# Reshaping a nanobody against a RidA family protein

The target is a RidA family protein from Alphaproteobacteria.

Target sequence: MPPSSRPSSIRRLEPTGRLSQAVVWRGLVRISGQVAGERPPADIEAQTRLVLERLDTRLAEAGTDRLHLLSAEVFLADMADFAAMNRVWEAWIDPQAQPARITVQTPMTRPDWRVAVAAWAVLPER

Starting nanobody, numbered sequentially along the chain: QVQLQESGGGLVQAGGSLRLSCAASGSISSIWAMGWYRQAPGKQREFVAISTRSITSYAGSVKGRFTISRDNAKNTVYLQMNSLEPEDTAVYYCNVLRGRDNYWGQGTQVTVSA

Co-folded model of the target and the binder:
């Protein structure tokens, strides 16, 4: 049997050996969890701003923007940070284009990362 | 309200360089990000580059050739375009994210001849 080929209709953005930062398929955009980088600021609001800056760059690279978010998954190392994270989120999100959202507490893959955000979006309609 | 003024477009031969500028004025406090998009005839507008307060990012097709930079004192974003190719021919639009609001410039034409 011939081996399967990679699908030509899936765009893979900013790939690493382990993952793509975003993938795009048939107008649907999936963005990998964004974190506050290799040297995260200690402050949760600063980390959240950096995470949302990264999310904006992923959306732009994919050809969309935060007005086209469908859903977001917010991961907090400590739920005590919920209000502080939300202050930054609410200043960032369009109040008439907010996505579906879940926020959960979970251990992070590094102890200095206090927040991560993954998302789904759609491409703008033609 | 935010007003955007692009400049620096023009005609250049392949291999040449251009520098685009976009100055933001008006109610410009809280600018979150500034960026560049382009639209070639008959094509959809596409992302070129974005600069947030701390991050820059580029479309794959321009990495290594284009550089975005900001002068925050002047609320101006630049796009240095080197090693231009005919495929870079397009109207280039400045984009500004201020808080929740999204602003677009009128565009500046870049034409790269063989």

All structures and effects here are model predictions, and none has been tested experimentally.

## Round 1: S54L/G99L

Problem. In the binder, Ser54 of CDR2 hydrogen-bonds to target Glu53 through side chain and backbone, and the backbone of Gly99 in CDR3 bonds to target Arg66. How does S54L/G99L affect affinity?

Solution. Predicted affinity decreases, so the starting design remains the parent, the best so far. Leu54 packs against target Arg49, Leu50 and Glu53 but keeps only its backbone bond, while Leu99 loses the Arg66 bond. Greasy contact may not repay the lost polar bonds, though neither swap is isolated.

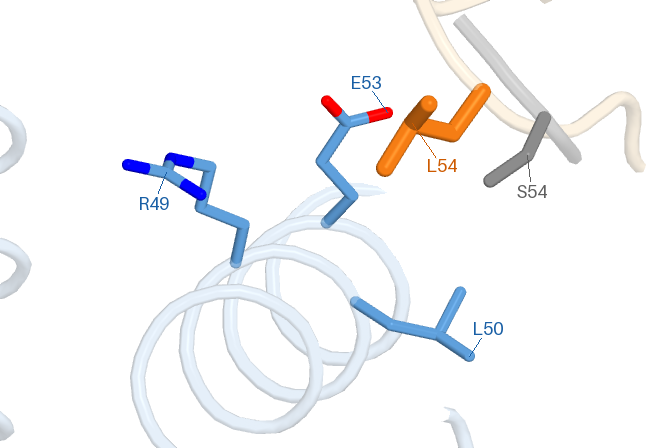
S54L beside target Arg49, Leu50 and Glu53, with the old side chain gray, the new one orange and target residues blue. Throughout, dashed lines are the polar contacts of just the one model drawn; a bond that most other predictions lack is treated as absent in the text.

## Round 2: R100Q

Problem. The binder's Arg100, in CDR3, rests on target Pro95. In which direction does R100Q push binding?

Solution. Sharply downward, in the prediction. The nanobody docks differently, with Gln100 against target Leu123. Arginine's length or charge probably helps hold the original pose.

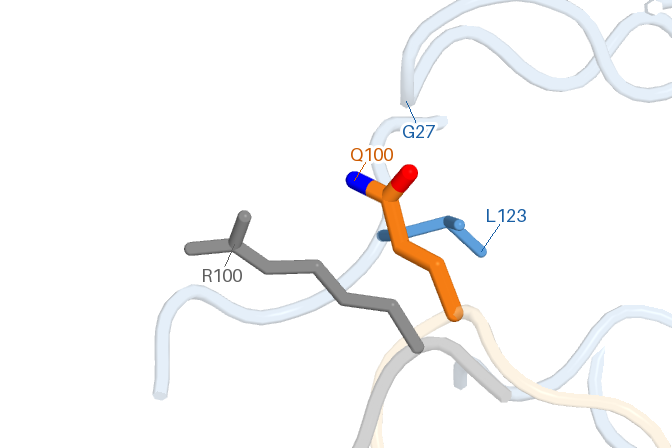
R100Q with target Gly27 and Leu123, the parent overlaid on the variant's pose.

## Round 3: W32Y/I50L/S54I

Problem. Binder Trp32, in CDR1, packs against target Leu52, Glu53 and Trp92 and bonds to Asp56. In CDR2, Ile50 touches target Thr57 and Ala60, and Ser54 bonds to target Glu53. If we make W32Y/I50L/S54I, do we lose affinity?

Solution. Yes, predicted affinity falls steeply, and no reliable pose emerges. Tyrosine may cover too little of tryptophan's patch, but any of these swaps could be responsible.

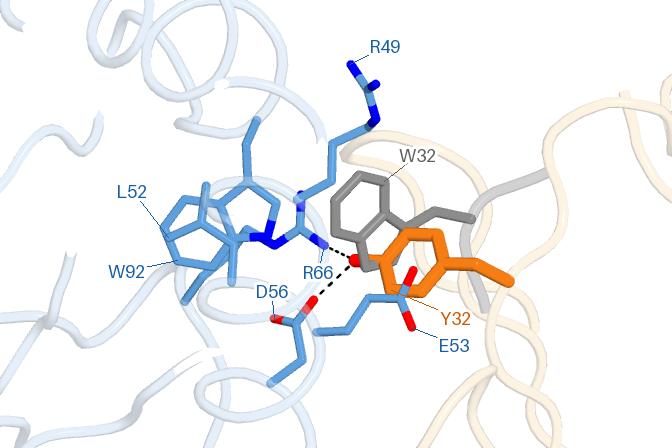
W32Y among target Arg49, Leu52, Glu53, Asp56, Arg66 and Trp92.

## Round 4: G99I

Problem. Binder Gly99 bonds to target Arg66 through its backbone. Is binding preserved, improved or reduced following G99I?

Solution. Preserved, by prediction, and the parent stays. Ile99 loses that bond and only grazes the target, while binder Trp32 gains contact with Arg66. The bond seems dispensable, which casts some suspicion on S54L in round 1.

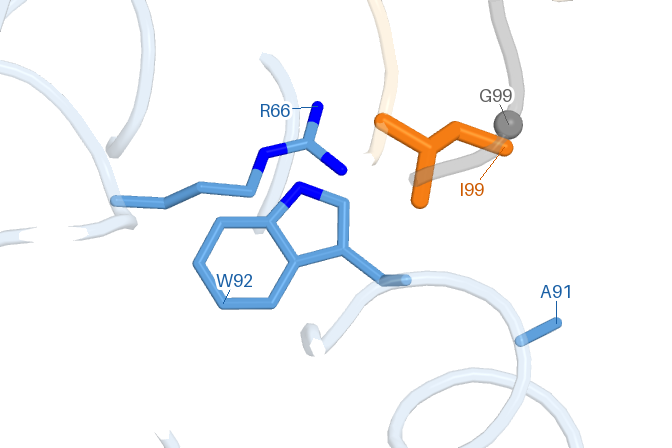
G99I near target Arg66, Ala91 and Trp92.

## Round 5: R53E/S54H/T56I

Problem. In the binder's CDR2, Arg53 brushes target Glu53, Ser54 bonds to it, and Thr56 has no lasting contact. Does R53E/S54H/T56I outperform the parent?

Solution. It does in the model, and becomes the new parent. His54 keeps both kinds of hydrogen bond and adds packing on target Leu50 and Glu53. That combination plausibly helps, although the swaps share the credit. Ile56 remains out of contact, and the binder's new Glu53 sits near a like charge, target Glu53.

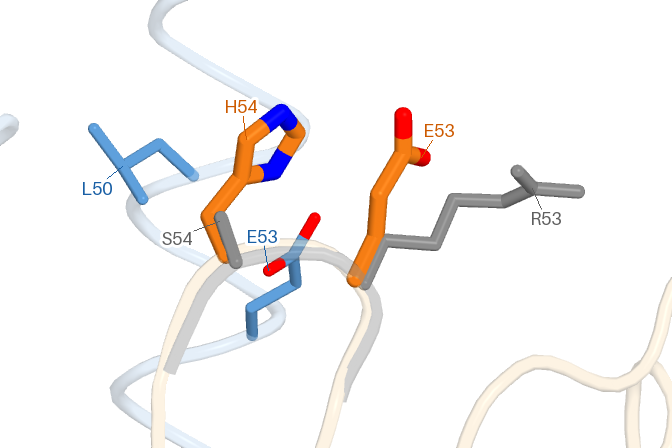
S54H and R53E beside target Leu50 and Glu53.

## Round 6: T52I/S57T

Problem. In CDR2, binder Thr52 bonds to and packs on target Glu53, while Ser57 touches target Thr57 and bonds to Glu61. What does T52I/S57T do to affinity?

Solution. Predicted affinity drops greatly, with no dependable pose. Both swaps add bulk, so one or both sites may be cramped.

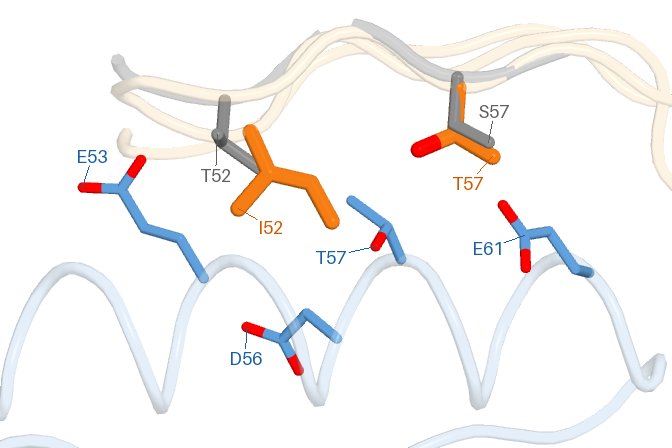
S57T and T52I on the parent's pose, with target Glu53, Asp56, Thr57 and Glu61.

## Round 7: I55V

Problem. Binder Ile55, in CDR2, lies along a target helix, touching Leu50, Glu53, Arg54 and Thr57. Which way does I55V push binding?

Solution. Upward, the model says, and we carry it forward. Val55 touches only target Thr57, while binder Ser57 gains packing on Glu61. The loop may settle differently, but the contacts do not really explain the gain.

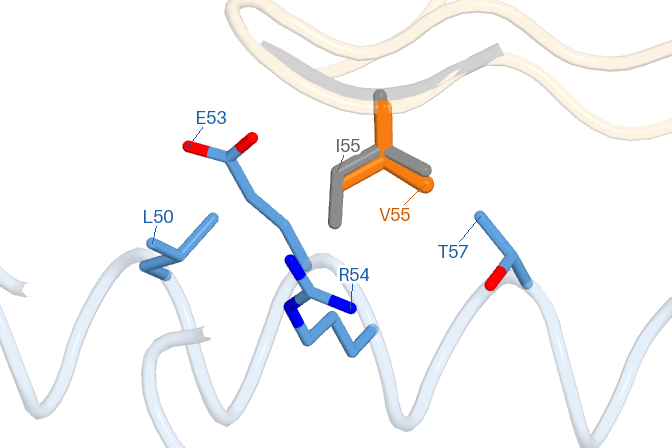
I55V against target Leu50, Glu53, Arg54 and Thr57.

## Round 8: V55E/G99S

Problem. Binder Val55 touches target Thr57, and Gly99 bonds to target Arg66. Does V55E/G99S cost us affinity?

Solution. Yes, the predicted loss is large. Yet Glu55 bonds to target Thr57 and forms a salt bridge with Arg58, and Ser99 keeps the backbone bond. Stripping water from a carboxylate at a hydrophobic contact may cost more than these bonds return, though G99S cannot be cleared.

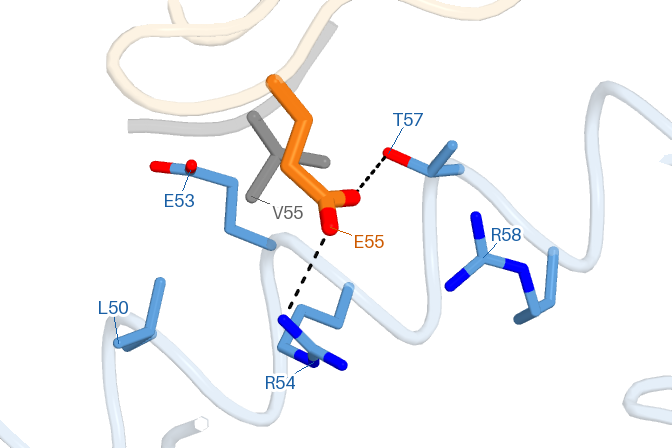
V55E with target Leu50, Glu53, Arg54, Thr57 and Arg58.

## Round 9: S57R

Problem. Binder Ser57 touches target Thr57 and Glu61 and bonds to the latter. Is binding preserved, improved or reduced after S57R?

Solution. Greatly reduced, by prediction. Arg57 forms salt bridges with target Glu14 and Glu61 but approaches the positive Arg58, and binder Trp32 loses its packing on target Arg49, Leu52 and Glu53. The long side chain probably levers the binder out of its seat.

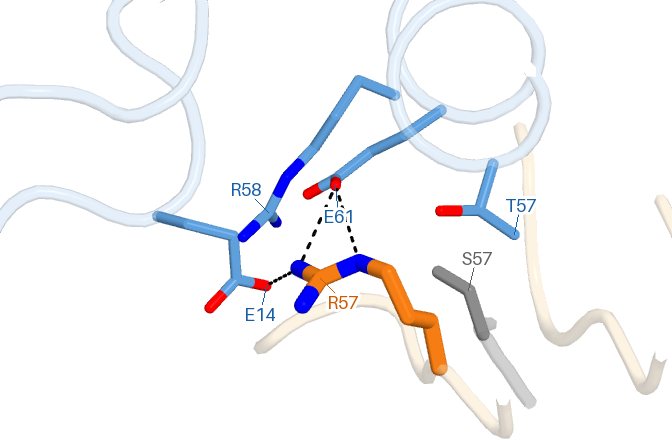
S57R among target Glu14, Thr57, Arg58 and Glu61.

## Round 10: I50Q/T52H/E53N

Problem. Binder Ile50 touches target Thr57, while the binder's Thr52 bonds to target Glu53 and its own Glu53 lies near that same acid. Does I50Q/T52H/E53N beat the parent?

Solution. No, it is predicted to fall far short, without a credible pose. Removing the like charge may be outweighed by polarity at position 50 or bulk at 52.

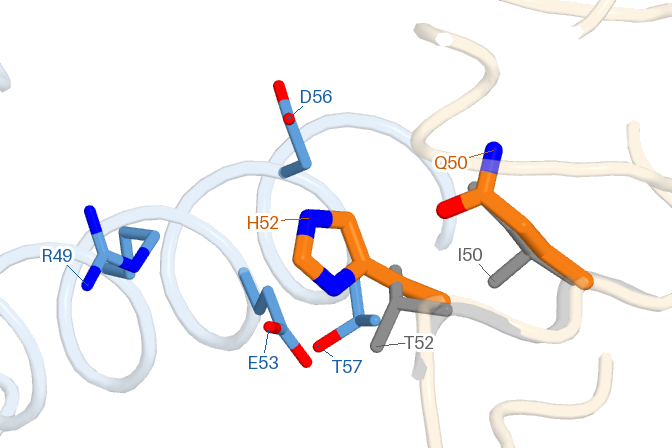
T52H and I50Q on the parent's pose, with target Arg49, Glu53, Asp56 and Thr57.

## Round 11: S30N

Problem. Binder Ser30, in CDR1, has no persistent target contact. What effect does S30N have on affinity?

Solution. None is discernible in the prediction, and we keep the parent. Asn30 finds no partner either, which likely explains the indifference.

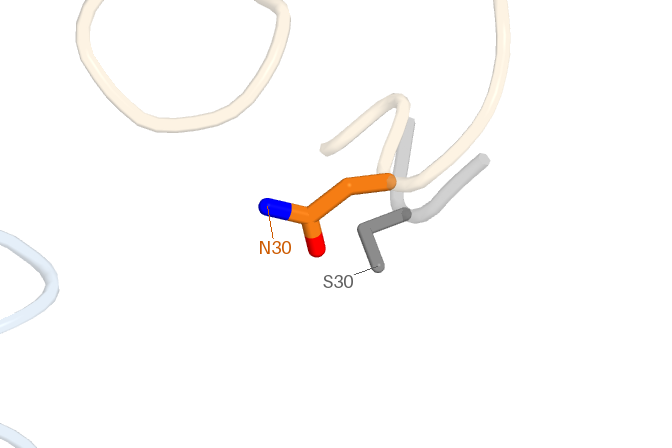
S30N, with no target residue near enough to draw.

## Round 12: R98E/N102S

Problem. The binder's Arg98 and Asn102, in CDR3, make no steady contact with the target. Where does R98E/N102S push binding?

Solution. Upward in the model, giving a new parent. Neither new residue engages the target, but binder Ser30 and the Ile31 backbone now bond to target Arg49, and Leu97 packs on Asp56. Binder Trp32 gives up its Asp56 bond, and His54 its packing on target Glu53. The effect seems indirect, perhaps through loop shape or overall charge.

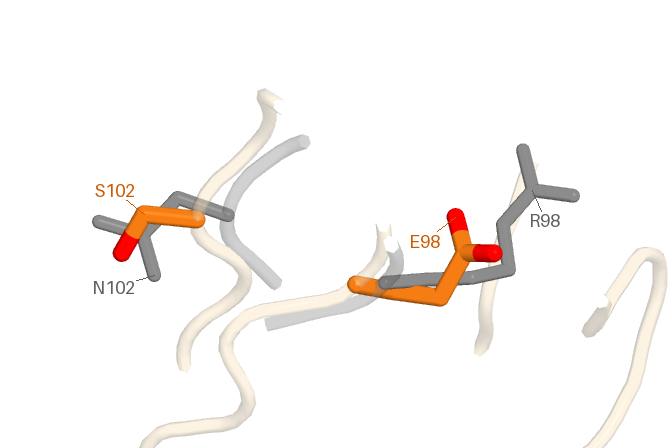
R98E and N102S, with no target residue near enough to draw.

## Round 13: S30N/V55I

Problem. Binder Ser30 now bonds to target Arg49, and Val55 touches target Thr57. If we make S30N/V55I, do we lose affinity?

Solution. No, we are predicted to gain it, and this becomes the parent. Asn30 keeps the bond, and Ile55 spans target Glu53, Arg54 and Thr57. Binder Glu53 gains a salt bridge to Arg49, and His54 packs on target Glu53 again. Earlier, Asn30 was neutral and valine beat isoleucine, so their value apparently depends on the surrounding residues.

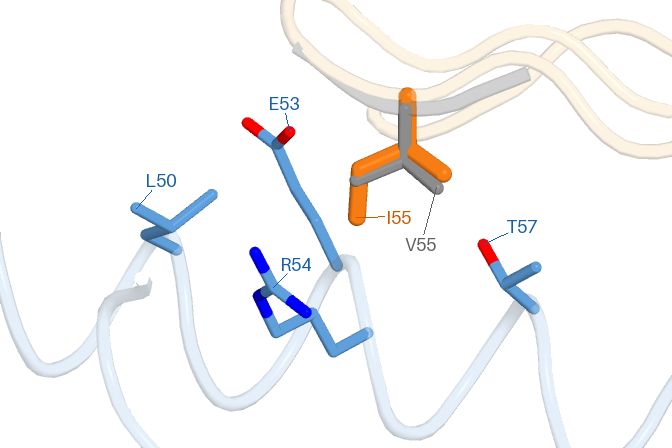
V55I beside target Leu50, Glu53, Arg54 and Thr57.

## Round 14: S57Y

Problem. Binder Ser57 bonds to and packs on target Glu61. Is binding preserved, improved or reduced with S57Y?

Solution. Predicted binding is much reduced, and no trustworthy pose remains. Tyrosine has a hydroxyl too, but its ring is probably too large for the site.

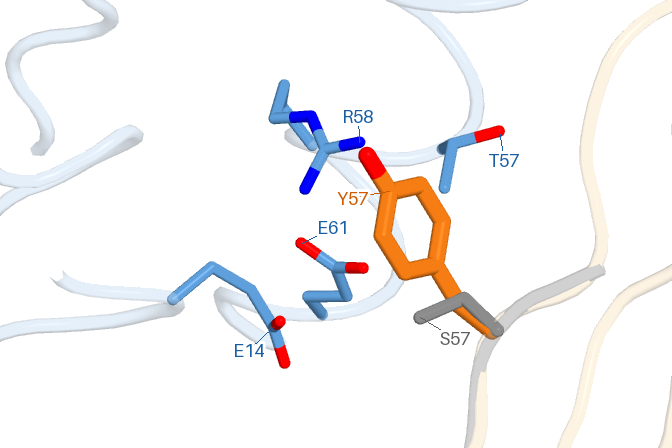
S57Y on the parent's pose, with target Glu14, Thr57, Arg58 and Glu61.

## Round 15: T52G

Problem. Binder Thr52 bonds to and packs on target Glu53. Does T52G outperform the parent?

Solution. No, predicted performance is on par, and Thr52 stays. Gly52 scarcely reaches target Glu53, but binder residues 53 and 55 gain backbone bonds to it, perhaps compensating. Threonine's hydroxyl thus looks replaceable, so any trouble at this position more likely comes from bulk.

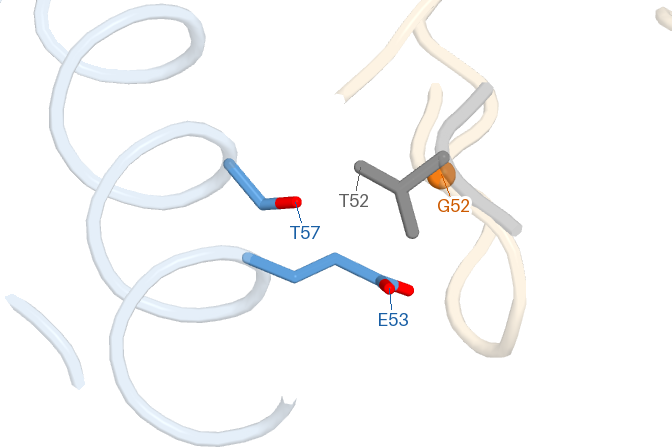
T52G near target Glu53 and Thr57.

## Round 16: S57H/G99Q/R100K

Problem. Binder Ser57 bonds to target Glu61 and Gly99 to Arg66, while Arg100 lies across target Ala91, Trp92, Ile93 and Pro95. How does S57H/G99Q/R100K change affinity?

Solution. Predicted affinity decreases sharply, with no convincing pose. The causes cannot be separated, but enlarging Ser57 and replacing Arg100 have each proved costly alone.

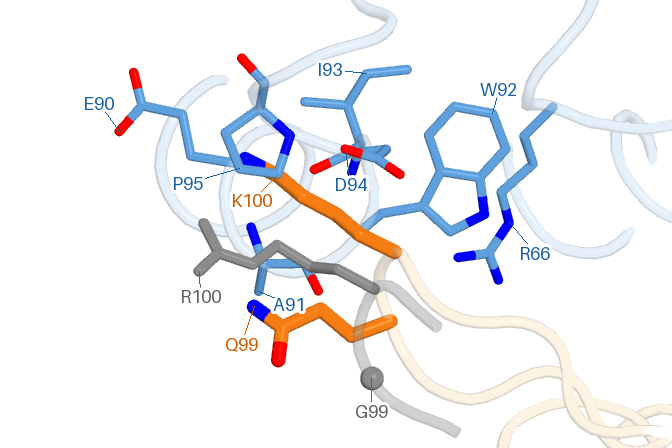
R100K and G99Q on the parent's pose, with target Arg66 and the stretch from Glu90 to Pro95.

## Round 17: N30A/H54S

Problem. Binder Asn30 bonds to target Arg49, and His54 bonds to target Glu53 while packing on it and Leu50. In which direction does N30A/H54S move binding?

Solution. Downward, by prediction. Ser54 keeps the bonds but loses the packing. Ala30 lets go of target Arg49, as do binder Ile31 and Glu53. Either loss could account for the decline.

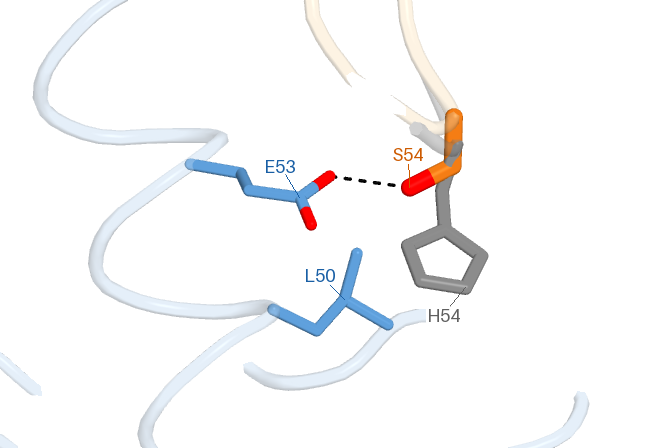
H54S beside target Leu50 and Glu53.

## Round 18: I31R/T52I

Problem. Binder Ile31, in CDR1, bonds through its backbone to target Arg49, and Thr52 bonds to target Glu53. Do we lose affinity with I31R/T52I?

Solution. Yes, heavily in the model, which finds no reliable pose. Arg31 might repel target Arg49, and Ile52 may crowd the helix, as suspected in round 6.

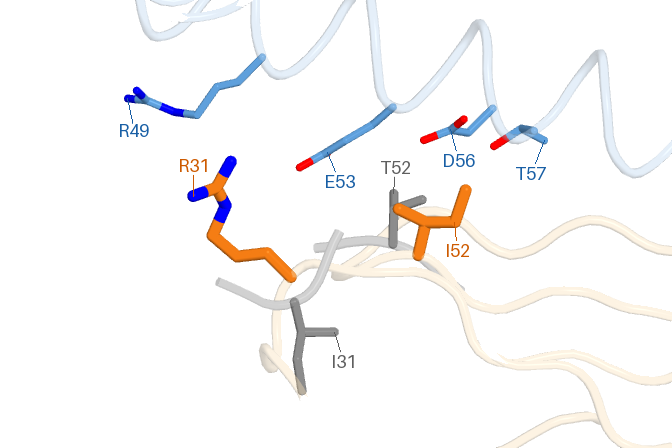
T52I and I31R with target Arg49, Glu53, Asp56 and Thr57.

## The resulting design

The best design comes from round 13 and carries S30N/R53E/S54H/T56I/R98E/N102S, with position 55 back at isoleucine. It is predicted to bind far better than the start, with a confidently modelled interface.

Final sequence: QVQLQESGGGLVQAGGSLRLSCAASGSISNIWAMGWYRQAPGKQREFVAISTEHIISYAGSVKGRFTISRDNAKNTVYLQMNSLEPEDTAVYYCNVLEGRDSYWGQGTQVTVSA

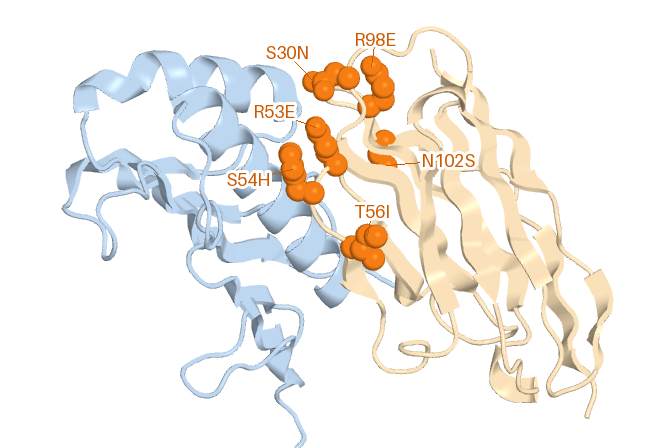
The whole complex, with the target pale blue, the binder pale orange and side chains that differ from the start as orange spheres.

## What this target wants

The predictions favor a binder that grips the target helix from Arg49 to Glu61. Target Arg49 takes polar partners: binder Asn30, the Ile31 backbone and Glu53. Target Glu53 suits a residue at binder position 54 that both bonds and packs, such as histidine.

They also favor keeping the binder's hydrophobic contacts: Trp32 against target Leu52 and Trp92, Ile50 and isoleucine or valine at 55 against Thr57, and framework Phe47, never varied here, against Ala60 and Glu61. In CDR3, Arg100 should stay against the target's Ala91 to Pro95 stretch, while position 99 can accept isoleucine.

Binder positions 52 and 57 are best kept small, with threonine or glycine at 52 and serine at 57. Avoid bulk there, and be wary of adding charge at 55 or 57, where new salt bridges came with much weaker predicted binding.